# Tuning an antibody Fv against an ATP-binding protein

The target is an ATP-binding protein, or possibly one domain of it: MANPFDRIASRMDAATIRKMGKVAIINGQQVDVVPAELLEEMGPLSGTGRSLVVFTAGYQPRRTDVVEYDGENFTLTRHERFNGKPRIFIE

The starting Fv, numbered sequentially along each chain, is: VH: EVQLQQSGAELVRPGASVKLSCTASGFTSTDSTVHWVKQRPEQGLEWIGRIITRVAETRYAPKFQDKATITADTSSNTAYLQLSSLTSEDTAVYYCTRLVYEGGKAYSYWGQGTTLTVSS VL: DIQMTQTTSSLSASLGDRVTISCRASQDIRNFLNWYQQKPDGTVKLLIYYASRLASGVPSRFSGSGSGTDYSLTISNLEQEDIATYFCQQFLSLPYTFGGGTKVEIK

Predicted complex (target, then binder):
Amino acid sequence: MANPFDRIASRMDAATIRKMGKVAIINGQQVDVVPAELLEEMGPLSGTGRSLVVFTAGYQPRRTDVVEYDGENFTLTRHERFNGKPRIFIE
Amino acid sequence: EVQLQQSGAELVRPGASVKLSCTASGFTSTDSTVHWVKQRPEQGLEWIGRIITRVAETRYAPKFQDKATITADTSSNTAYLQLSSLTSEDTAVYYCTRLVYEGGKAYSYWGQGTTLTVSS
Amino acid sequence: DIQMTQTTSSLSASLGDRVTISCRASQDIRNFLNWYQQKPDGTVKLLIYYASRLASGVPSRFSGSGSGTDYSLTISNLEQEDIATYFCQQFLSLPYTFGGGTKVEIK
Repeated sequence: MANPFDRIASRMDAATIRKMGKVAIINGQQVDVVPAELLEEMGPLSGTGRSLVVFTAGYQPRRTDVVEYDGENFTLTRHERFNGKPRIFIE
Repeated sequence: EVQLQQSGAELVRPGASVKLSCTASGFTSTDSTVHWVKQRPEQGLEWIGRIITRVAETRYAPKFQDKATITADTSSNTAYLQLSSLTSEDTAVYYCTRLVYEGGKAYSYWGQGTTLTVSS
Repeated sequence: DIQMTQTTSSLSASLGDRVTISCRASQDIRNFLNWYQQKPDGTVKLLIYYASRLASGVPSRFSGSGSGTDYSLTISNLEQEDIATYFCQQFLSLPYTFGGGTKVEIK
């Protein structure tokens, strides 16, 4: 059973995706992402290199993941959590 | 059963346009990336372009930029390839394809191909 | 554009042979390479993705190897059903490009 807090979080995520979202293709499936630098106001960002925060529910990051973003293909090299969402580093 | 079903063979005259279709059935998600590939016996396989269906975002190979238009209708799970100003160089078999990952394995689905003949 | 070259356009081998098909890229493609099989009836399927990963439902006699600019597909024990044309494809960057294909026949 979904609780009221989950519904509020989903509305906030939808607004974030509308404002800052991009589409990536991870393992052939479309996902909503936000470049991590656009979310700096929501918490400190560590590390260098390109990273994306994945807003698509149920995505479980793996080092074997192949990511198409902005017309280029990358390999997921590491991942962490950022505000409850996967943050993936790609090269 | 998961499959991509393409429209039937076309015989058209030079200068005309044609719209080929590719309908997905049996997939658990309608959000996908659909690619189009051209095959001629002496020229091999050429990637035409792809569409990200949910947002209708397209990318094309440069040689097809002014020849091909890829669209999609997510309500019918159908992608389209429109070819304009047809010439004999457009005579080919055209495939649609999708790549899907499940359980850590890749699955590649290709349509059966649509033969286009451009003849005067 | 990245050019993909398969210098062998056709080969003949006996049942049970080990067959190796080569593919060379015009630049480093960092393992962003797939192998496809096209049967004589036109049916196409993915055999190997990302240079070495076996696709679902593909027999283990198929394997992929290589890195950088040089890649190979190996069939360890050729069977009748393996009569087909084999294509490599780079997917590092757009436009994606294919090798010219290698047709495998049984002698």

All structures and changes in binding described here come from computation, not measurement.

## 1. What does VH I52L + VL L92K do?

Predicted affinity increases. VL Leu92 only grazes target Asn73, whereas Lys92 hydrogen-bonds to its backbone and forms a salt bridge with target Glu72. VH Leu52 stays against target Ile25 and Gln30 but loses Val23. Nearby, VL Leu94 and Tyr96 gain hydrogen bonds to target Gly71 and Glu68, respectively.

The new charge pair is a plausible cause, though this step cannot separate the mutations. Both are carried forward in the best design so far.

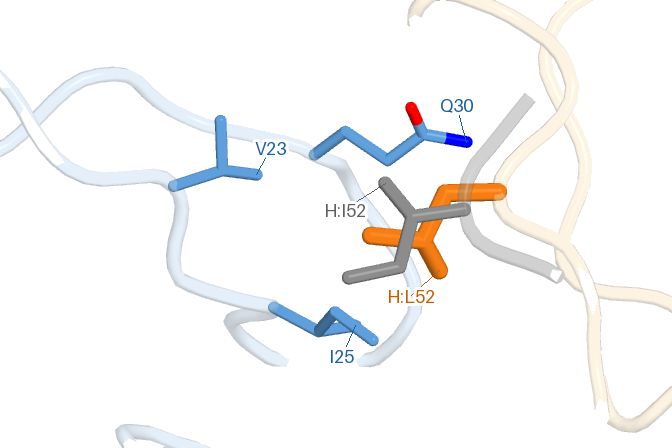
VH I52L, with the old side chain in gray, the new one in orange, and target Val23, Ile25 and Gln30 in blue. These views use one predicted model apiece and draw its polar contacts as dashes; the text counts only contacts that most of the models share.

## 2. How does VL R30I + K92R fare?

The calculation disfavors it, and it is dropped. VL Arg92 reproduces the lysine's contacts with target Glu72 and Asn73. VL Ile30, however, gives up the salt bridge from Arg30 to target Glu91 and finds nothing in return. A hydrocarbon side chain cannot pair with a carboxylate, which probably explains the decline.

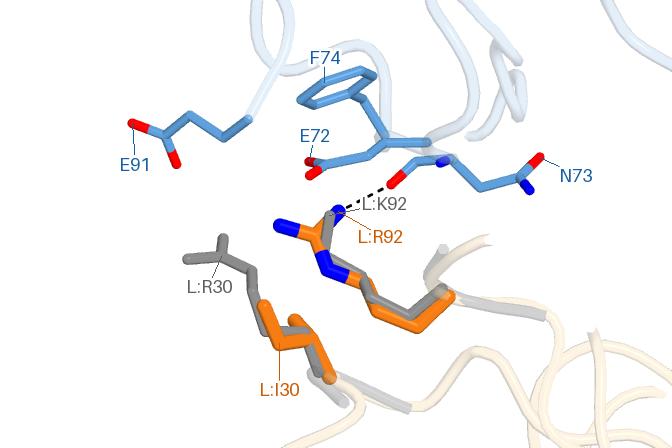
VL R30I + K92R beside target Glu72, Asn73, Phe74 and Glu91.

## 3. What happens with VH R50K + Y101R?

This variant is expected to be a weaker binder and is set aside. VH Lys50 preserves the salt bridge to target Glu68. VH Tyr101 rests against target Asn27 and Gly28, while Arg101 reaches only Asn27. A flexible, charged side chain may suit that loop poorly, but the contacts do not settle which mutation is responsible.

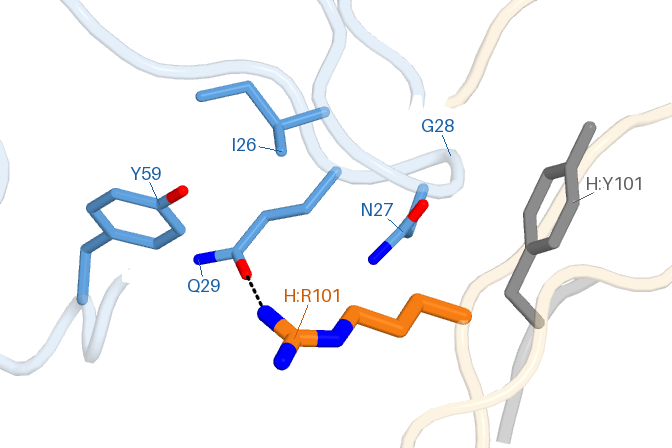
VH Y101R near target Ile26, Asn27, Gly28 and Gln29.

## 4. Where does VH Y107L + VL R53N lead?

Predicted affinity hardly moves, so neither mutation is kept. VH position 107 has no lasting contact with the target as either tyrosine or leucine. VL Arg53 only brushes target Thr64, and the shorter asparagine loses that touch. Both side chains appear peripheral in this design.

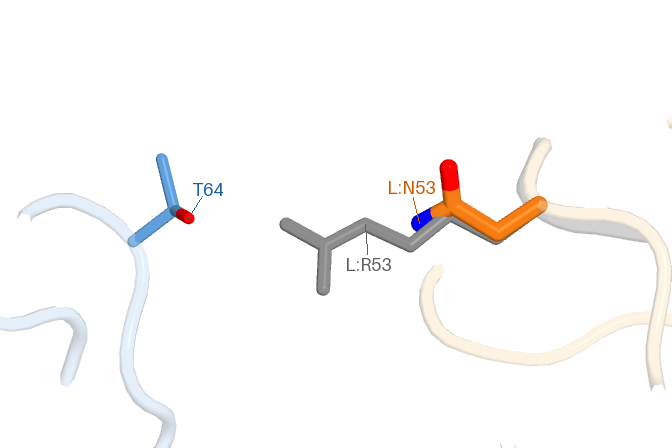
VL R53N next to target Thr64.

## 5. What is the effect of VH D31V + Y101F?

The pair is computed to be roughly neutral and is not adopted. VH Val31 settles against target Gln30, which Asp31 scarcely reached. VH Phe101, lacking the tyrosine hydroxyl, keeps target Asn27 but loses Gly28. A small gain may offset a small loss, or neither contact may matter much.

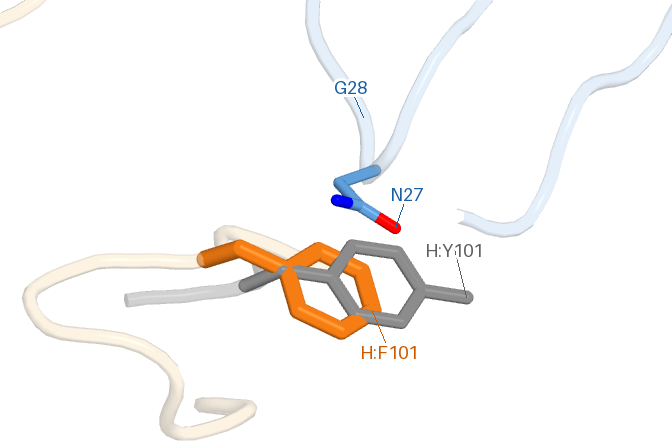
VH Y101F with target Asn27 and Gly28.

## 6. How does VH D31N + VL L94I compare?

It comes out about level in the prediction, leaving the best design so far in place. VH Asn31 turns a glancing contact with target Gln30 into packing and hydrogen bonds, as an amide can donate where aspartate only accepts. VL Ile94 retains leucine's packing and backbone bond with target Gly71. Extra hydrogen bonds need not raise predicted affinity, perhaps because they replace bonds to water.

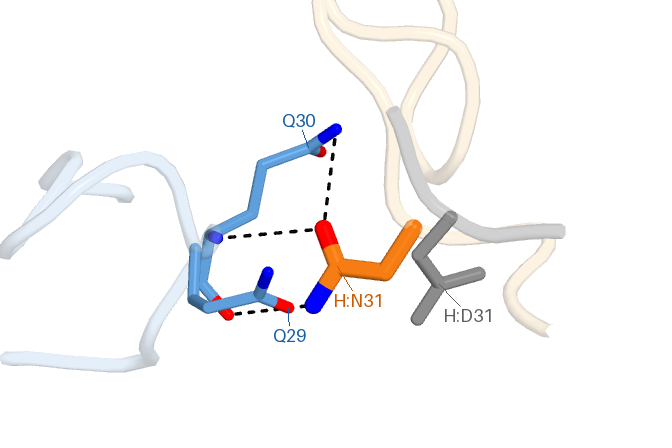
VH D31N alongside target Gln29 and Gln30.

## 7. What comes of VH R50N + VL F91L?

Modelled binding is essentially unchanged, and the pair is left behind. VH Asn50 loses the salt bridge to target Glu68, but VH Arg59 takes over that partner, which may cushion the loss. VL Leu91 keeps the backbone hydrogen bond to target Asn73 without the packing that phenylalanine supplied, and VL Lys92 loses a hydrogen bond to the same residue.

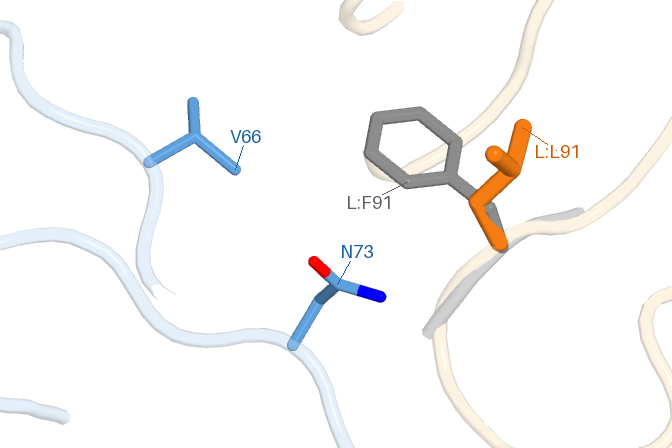
VL F91L beside target Val66 and Asn73.

## 8. What does VH G103Y + G104K change?

The calculation shows no clear preference, so the glycines stay. Neither makes steady contact with the target. VH Tyr103 reaches target Arg62, while VH Lys104 finds no partner. Aromatic rings often lie well against arginine, but here the added contact brings no evident net benefit.

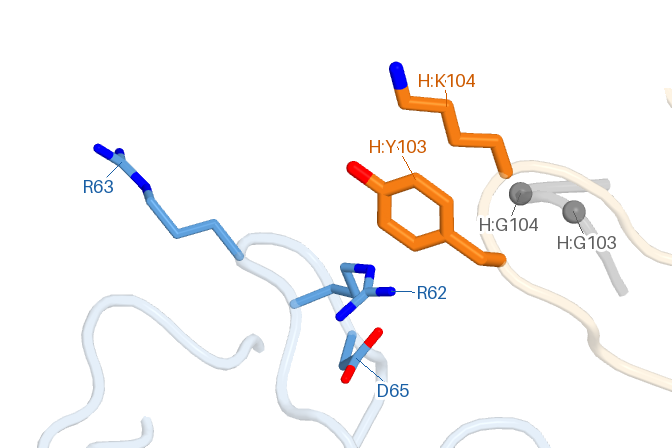
VH G103Y + G104K near target Arg62, Arg63 and Asp65, with the old binder laid onto the new pose.

## 9. How does VL R30K + F32Y turn out?

Predicted affinity decreases, and both mutations are discarded. VL Lys30 remains positive yet loses the salt bridge to target Glu91, possibly for lack of arginine's reach. VL Tyr32 stays against target Asn73 and Phe74 and adds hydrogen bonds to Thr75 and Glu91, but leaves Val66. The new polar contacts apparently do not repay these losses. As in step 2, replacing VL Arg30 accompanies a decline.

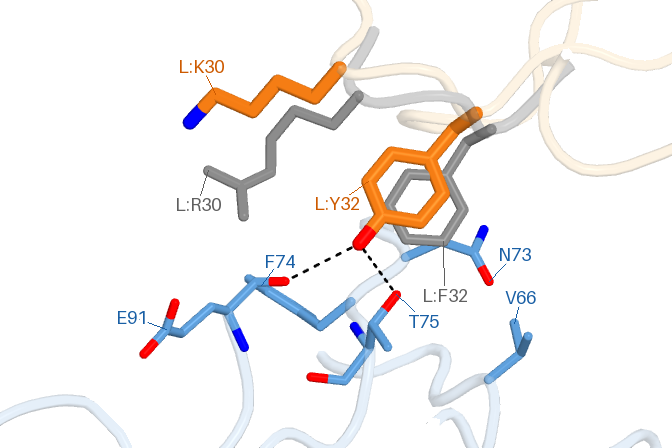
VL R30K + F32Y among target Val66, Asn73, Phe74, Thr75 and Glu91.

## 10. What follows from VH T53F + Y101L?

The variant is expected to bind about as well as the best design so far and is not kept. VH Phe53 loses threonine's faint contact with target Gln30. VH Leu101 gives up target Gly28 but still lies against Asn27 and adds a backbone hydrogen bond there. Together with step 5, this suggests that VH position 101 tolerates other uncharged, bulky side chains.

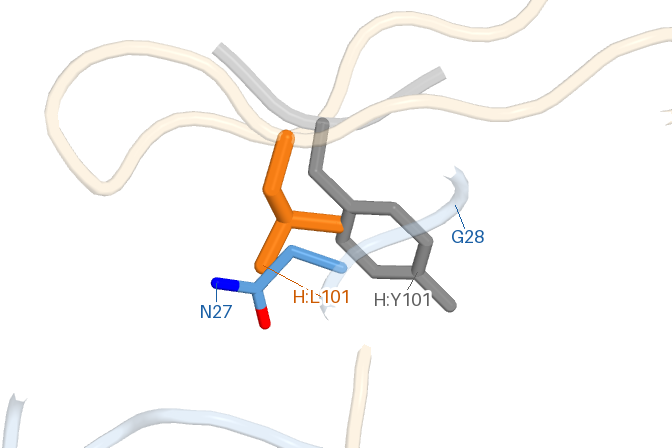
VH Y101L next to target Asn27 and Gly28.

## 11. How does the design respond to VH L52F + V55F?

It comes out behind in the prediction, so the mutations are dropped. VH Phe52 keeps target Gln30 but loses Ile25, and VH Phe55 moves from target Val23 to Gln30. The salt bridge from VH Arg54 to target Asp32 also disappears, as do hydrogen bonds from VH Ser32 and VL Tyr96. The rings may together be too bulky for this small hydrophobic patch, displacing their neighbors.

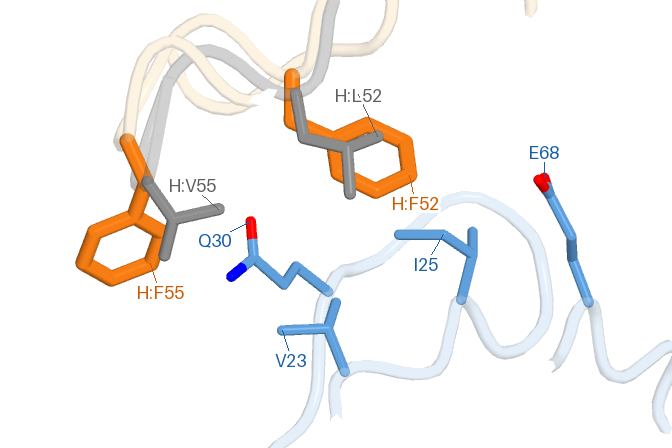
VH L52F + V55F with target Val23, Ile25, Gln30 and Glu68.

## 12. What happens with VL F32A + Y49R?

Predicted affinity decreases sharply, and the pair is rejected. VL Phe32 spans target Val66, Asn73 and Phe74, and alanine's methyl group holds none of them. Framework position VL 49 merely skims target Val66 before and after. Losing the ring at position 32 is the likeliest cause, although the added charge could contribute.

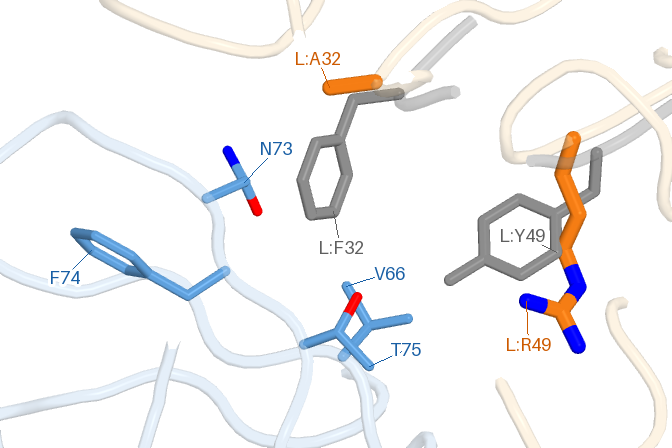
VL F32A + Y49R beside target Val66, Asn73, Phe74 and Thr75.

## 13. Where does VH R50K + VL K92I land?

It is strongly disfavored by the calculation and goes no further. VH Lys50 again maintains the salt bridge to target Glu68. VL Ile92 keeps the main-chain pairing with target Asn73 but loses lysine's additional hydrogen bond there and its salt bridge to Glu72. Step 3 shared VH R50K and fell less far, which points toward the positive charge at VL 92 as important.

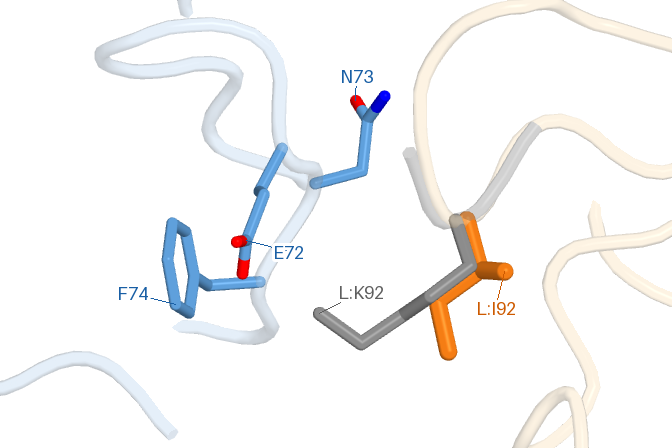
VL K92I near target Glu72, Asn73 and Phe74.

## 14. What is the result of VH R50L + VL F91D?

The combination is computed to be unfavorable and is not retained. VH Leu50 loses the salt bridge to target Glu68, with no replacement of the kind seen in step 7. VL Asp91 keeps the backbone bond to target Asn73 but loses the ring's packing. It also adds negative charge toward an acidic face of the target, so either mutation could be costly.

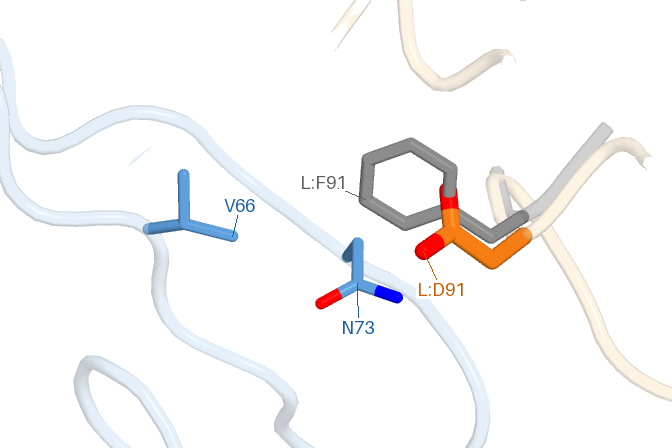
VL F91D with target Val66 and Asn73.

## 15. How does VH R50N + V55N fare?

This variant is expected to be a stronger binder and becomes the best design so far. VH Asn50 gives up the salt bridge to target Glu68, while VH Asn55 lies against target Val23 as valine did. The gains appear elsewhere: VH Ser29 hydrogen-bonds to target Gln29, and the backbone of VH Asp31 engages target Gln30 in place of VH Ser32.

The mutations may let the neighboring VH loop sit better along this target strand. VH R50N was also part of the neutral step 7, but neither mutation is tested alone.

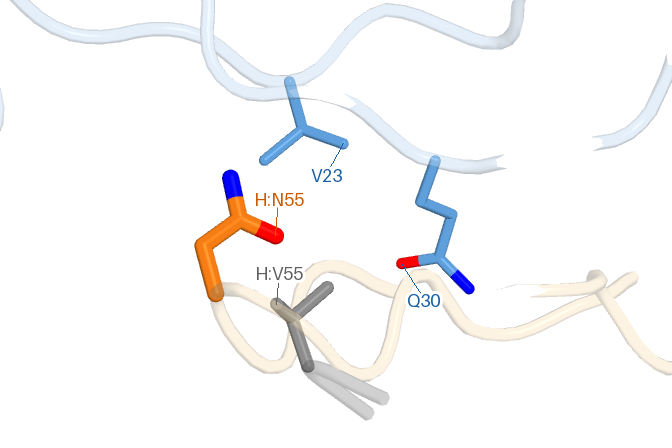
VH V55N beside target Val23 and Gln30.

## 16. What does VH E102D + VL F91Y do?

Predicted affinity decreases, so neither is adopted. VH position 102 has no stable target contact with either acid, and VL Tyr91 keeps phenylalanine's packing and backbone bond with target Asn73. Farther away, VH Thr33 leaves target Ile25, and VH Arg54 and VL Arg53 lose hydrogen bonds to the target backbone. Contacts at the mutated sites do not explain the result.

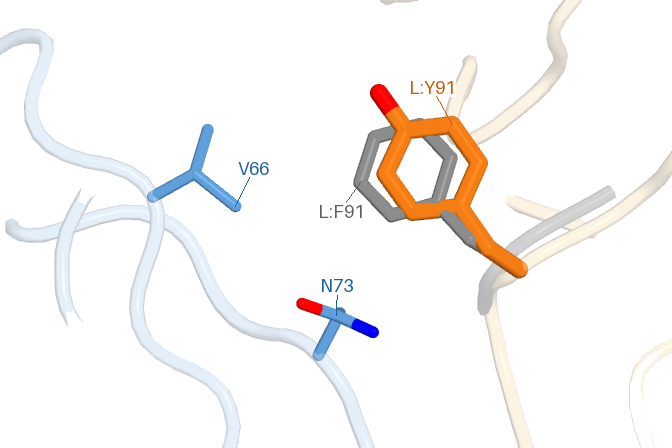
VL F91Y next to target Val66 and Asn73.

## 17. What comes of VH G104N + VL F91Y?

The pair comes out far behind in the prediction and is discarded. VL Tyr91 again preserves the contacts with target Asn73, and VH Asn104 gains only a light touch on target Arg62. The bonds that VH Ser29 and Asp31 acquired in step 15 vanish. Both steps containing VL F91Y decline, casting suspicion on the hydroxyl, though losing a flexible glycine may add strain here.

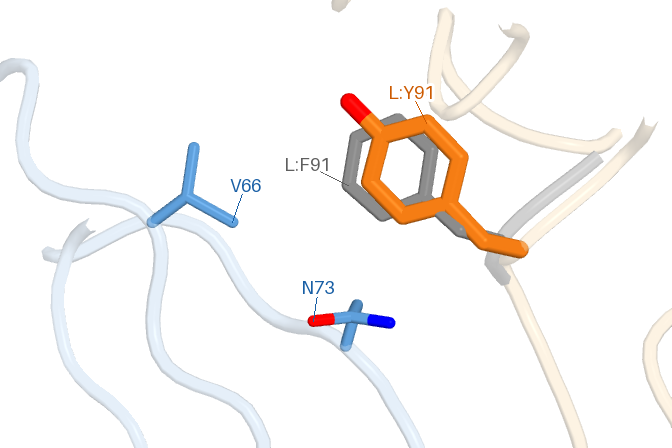
VL F91Y alongside target Val66 and Asn73.

## The final design

The best design overall comes from step 15 and carries VH R50N + I52L + V55N with VL L92K. It is predicted to bind far more strongly than the start, and its interface is modelled with confidence.

Its sequence is: VH: EVQLQQSGAELVRPGASVKLSCTASGFTSTDSTVHWVKQRPEQGLEWIGNILTRNAETRYAPKFQDKATITADTSSNTAYLQLSSLTSEDTAVYYCTRLVYEGGKAYSYWGQGTTLTVSS VL: DIQMTQTTSSLSASLGDRVTISCRASQDIRNFLNWYQQKPDGTVKLLIYYASRLASGVPSRFSGSGSGTDYSLTISNLEQEDIATYFCQQFKSLPYTFGGGTKVEIK

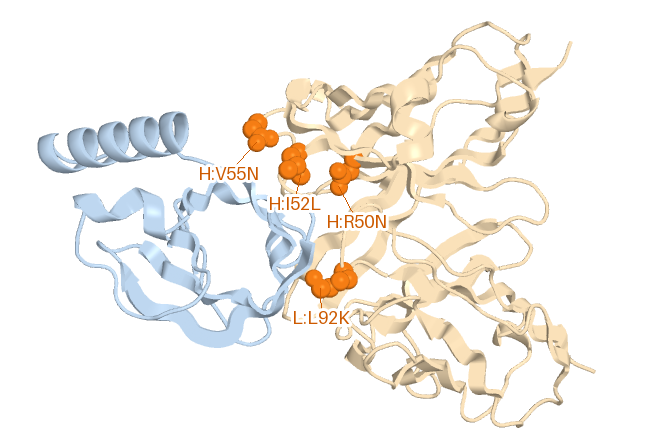
The whole final complex, with the target in pale blue, the binder in pale orange and the side chains that differ from the start as orange spheres.

## What this target wants from a binder

Because every step changes a pair of residues, preferences at single positions are inferences. On VL, the predictions favor a positive side chain at 92 for target Glu72, phenylalanine at 32 across target Val66, Asn73 and Phe74, and arginine at 30 near target Glu91. VL Phe91, Leu94 and Tyr96 complete the hydrogen bonding around target Gly71 and Asn73.

On VH, they favor moderately sized side chains, Leu52 and Asn55, at the patch formed by target Val23 and Ile25. Around these, VH Ser29 and Asp31 bond to target Gln29 and Gln30, and VH Arg54 pairs with target Asp32. VH position 50 can be a neutral asparagine when VH Arg59 serves target Glu68.

The calculations disfavor designs that remove the ring at VL 32 or the charge at VL 92, replace VL Arg30, put aspartate or tyrosine at VL 91, or crowd VH 52 and 55 with aromatic rings.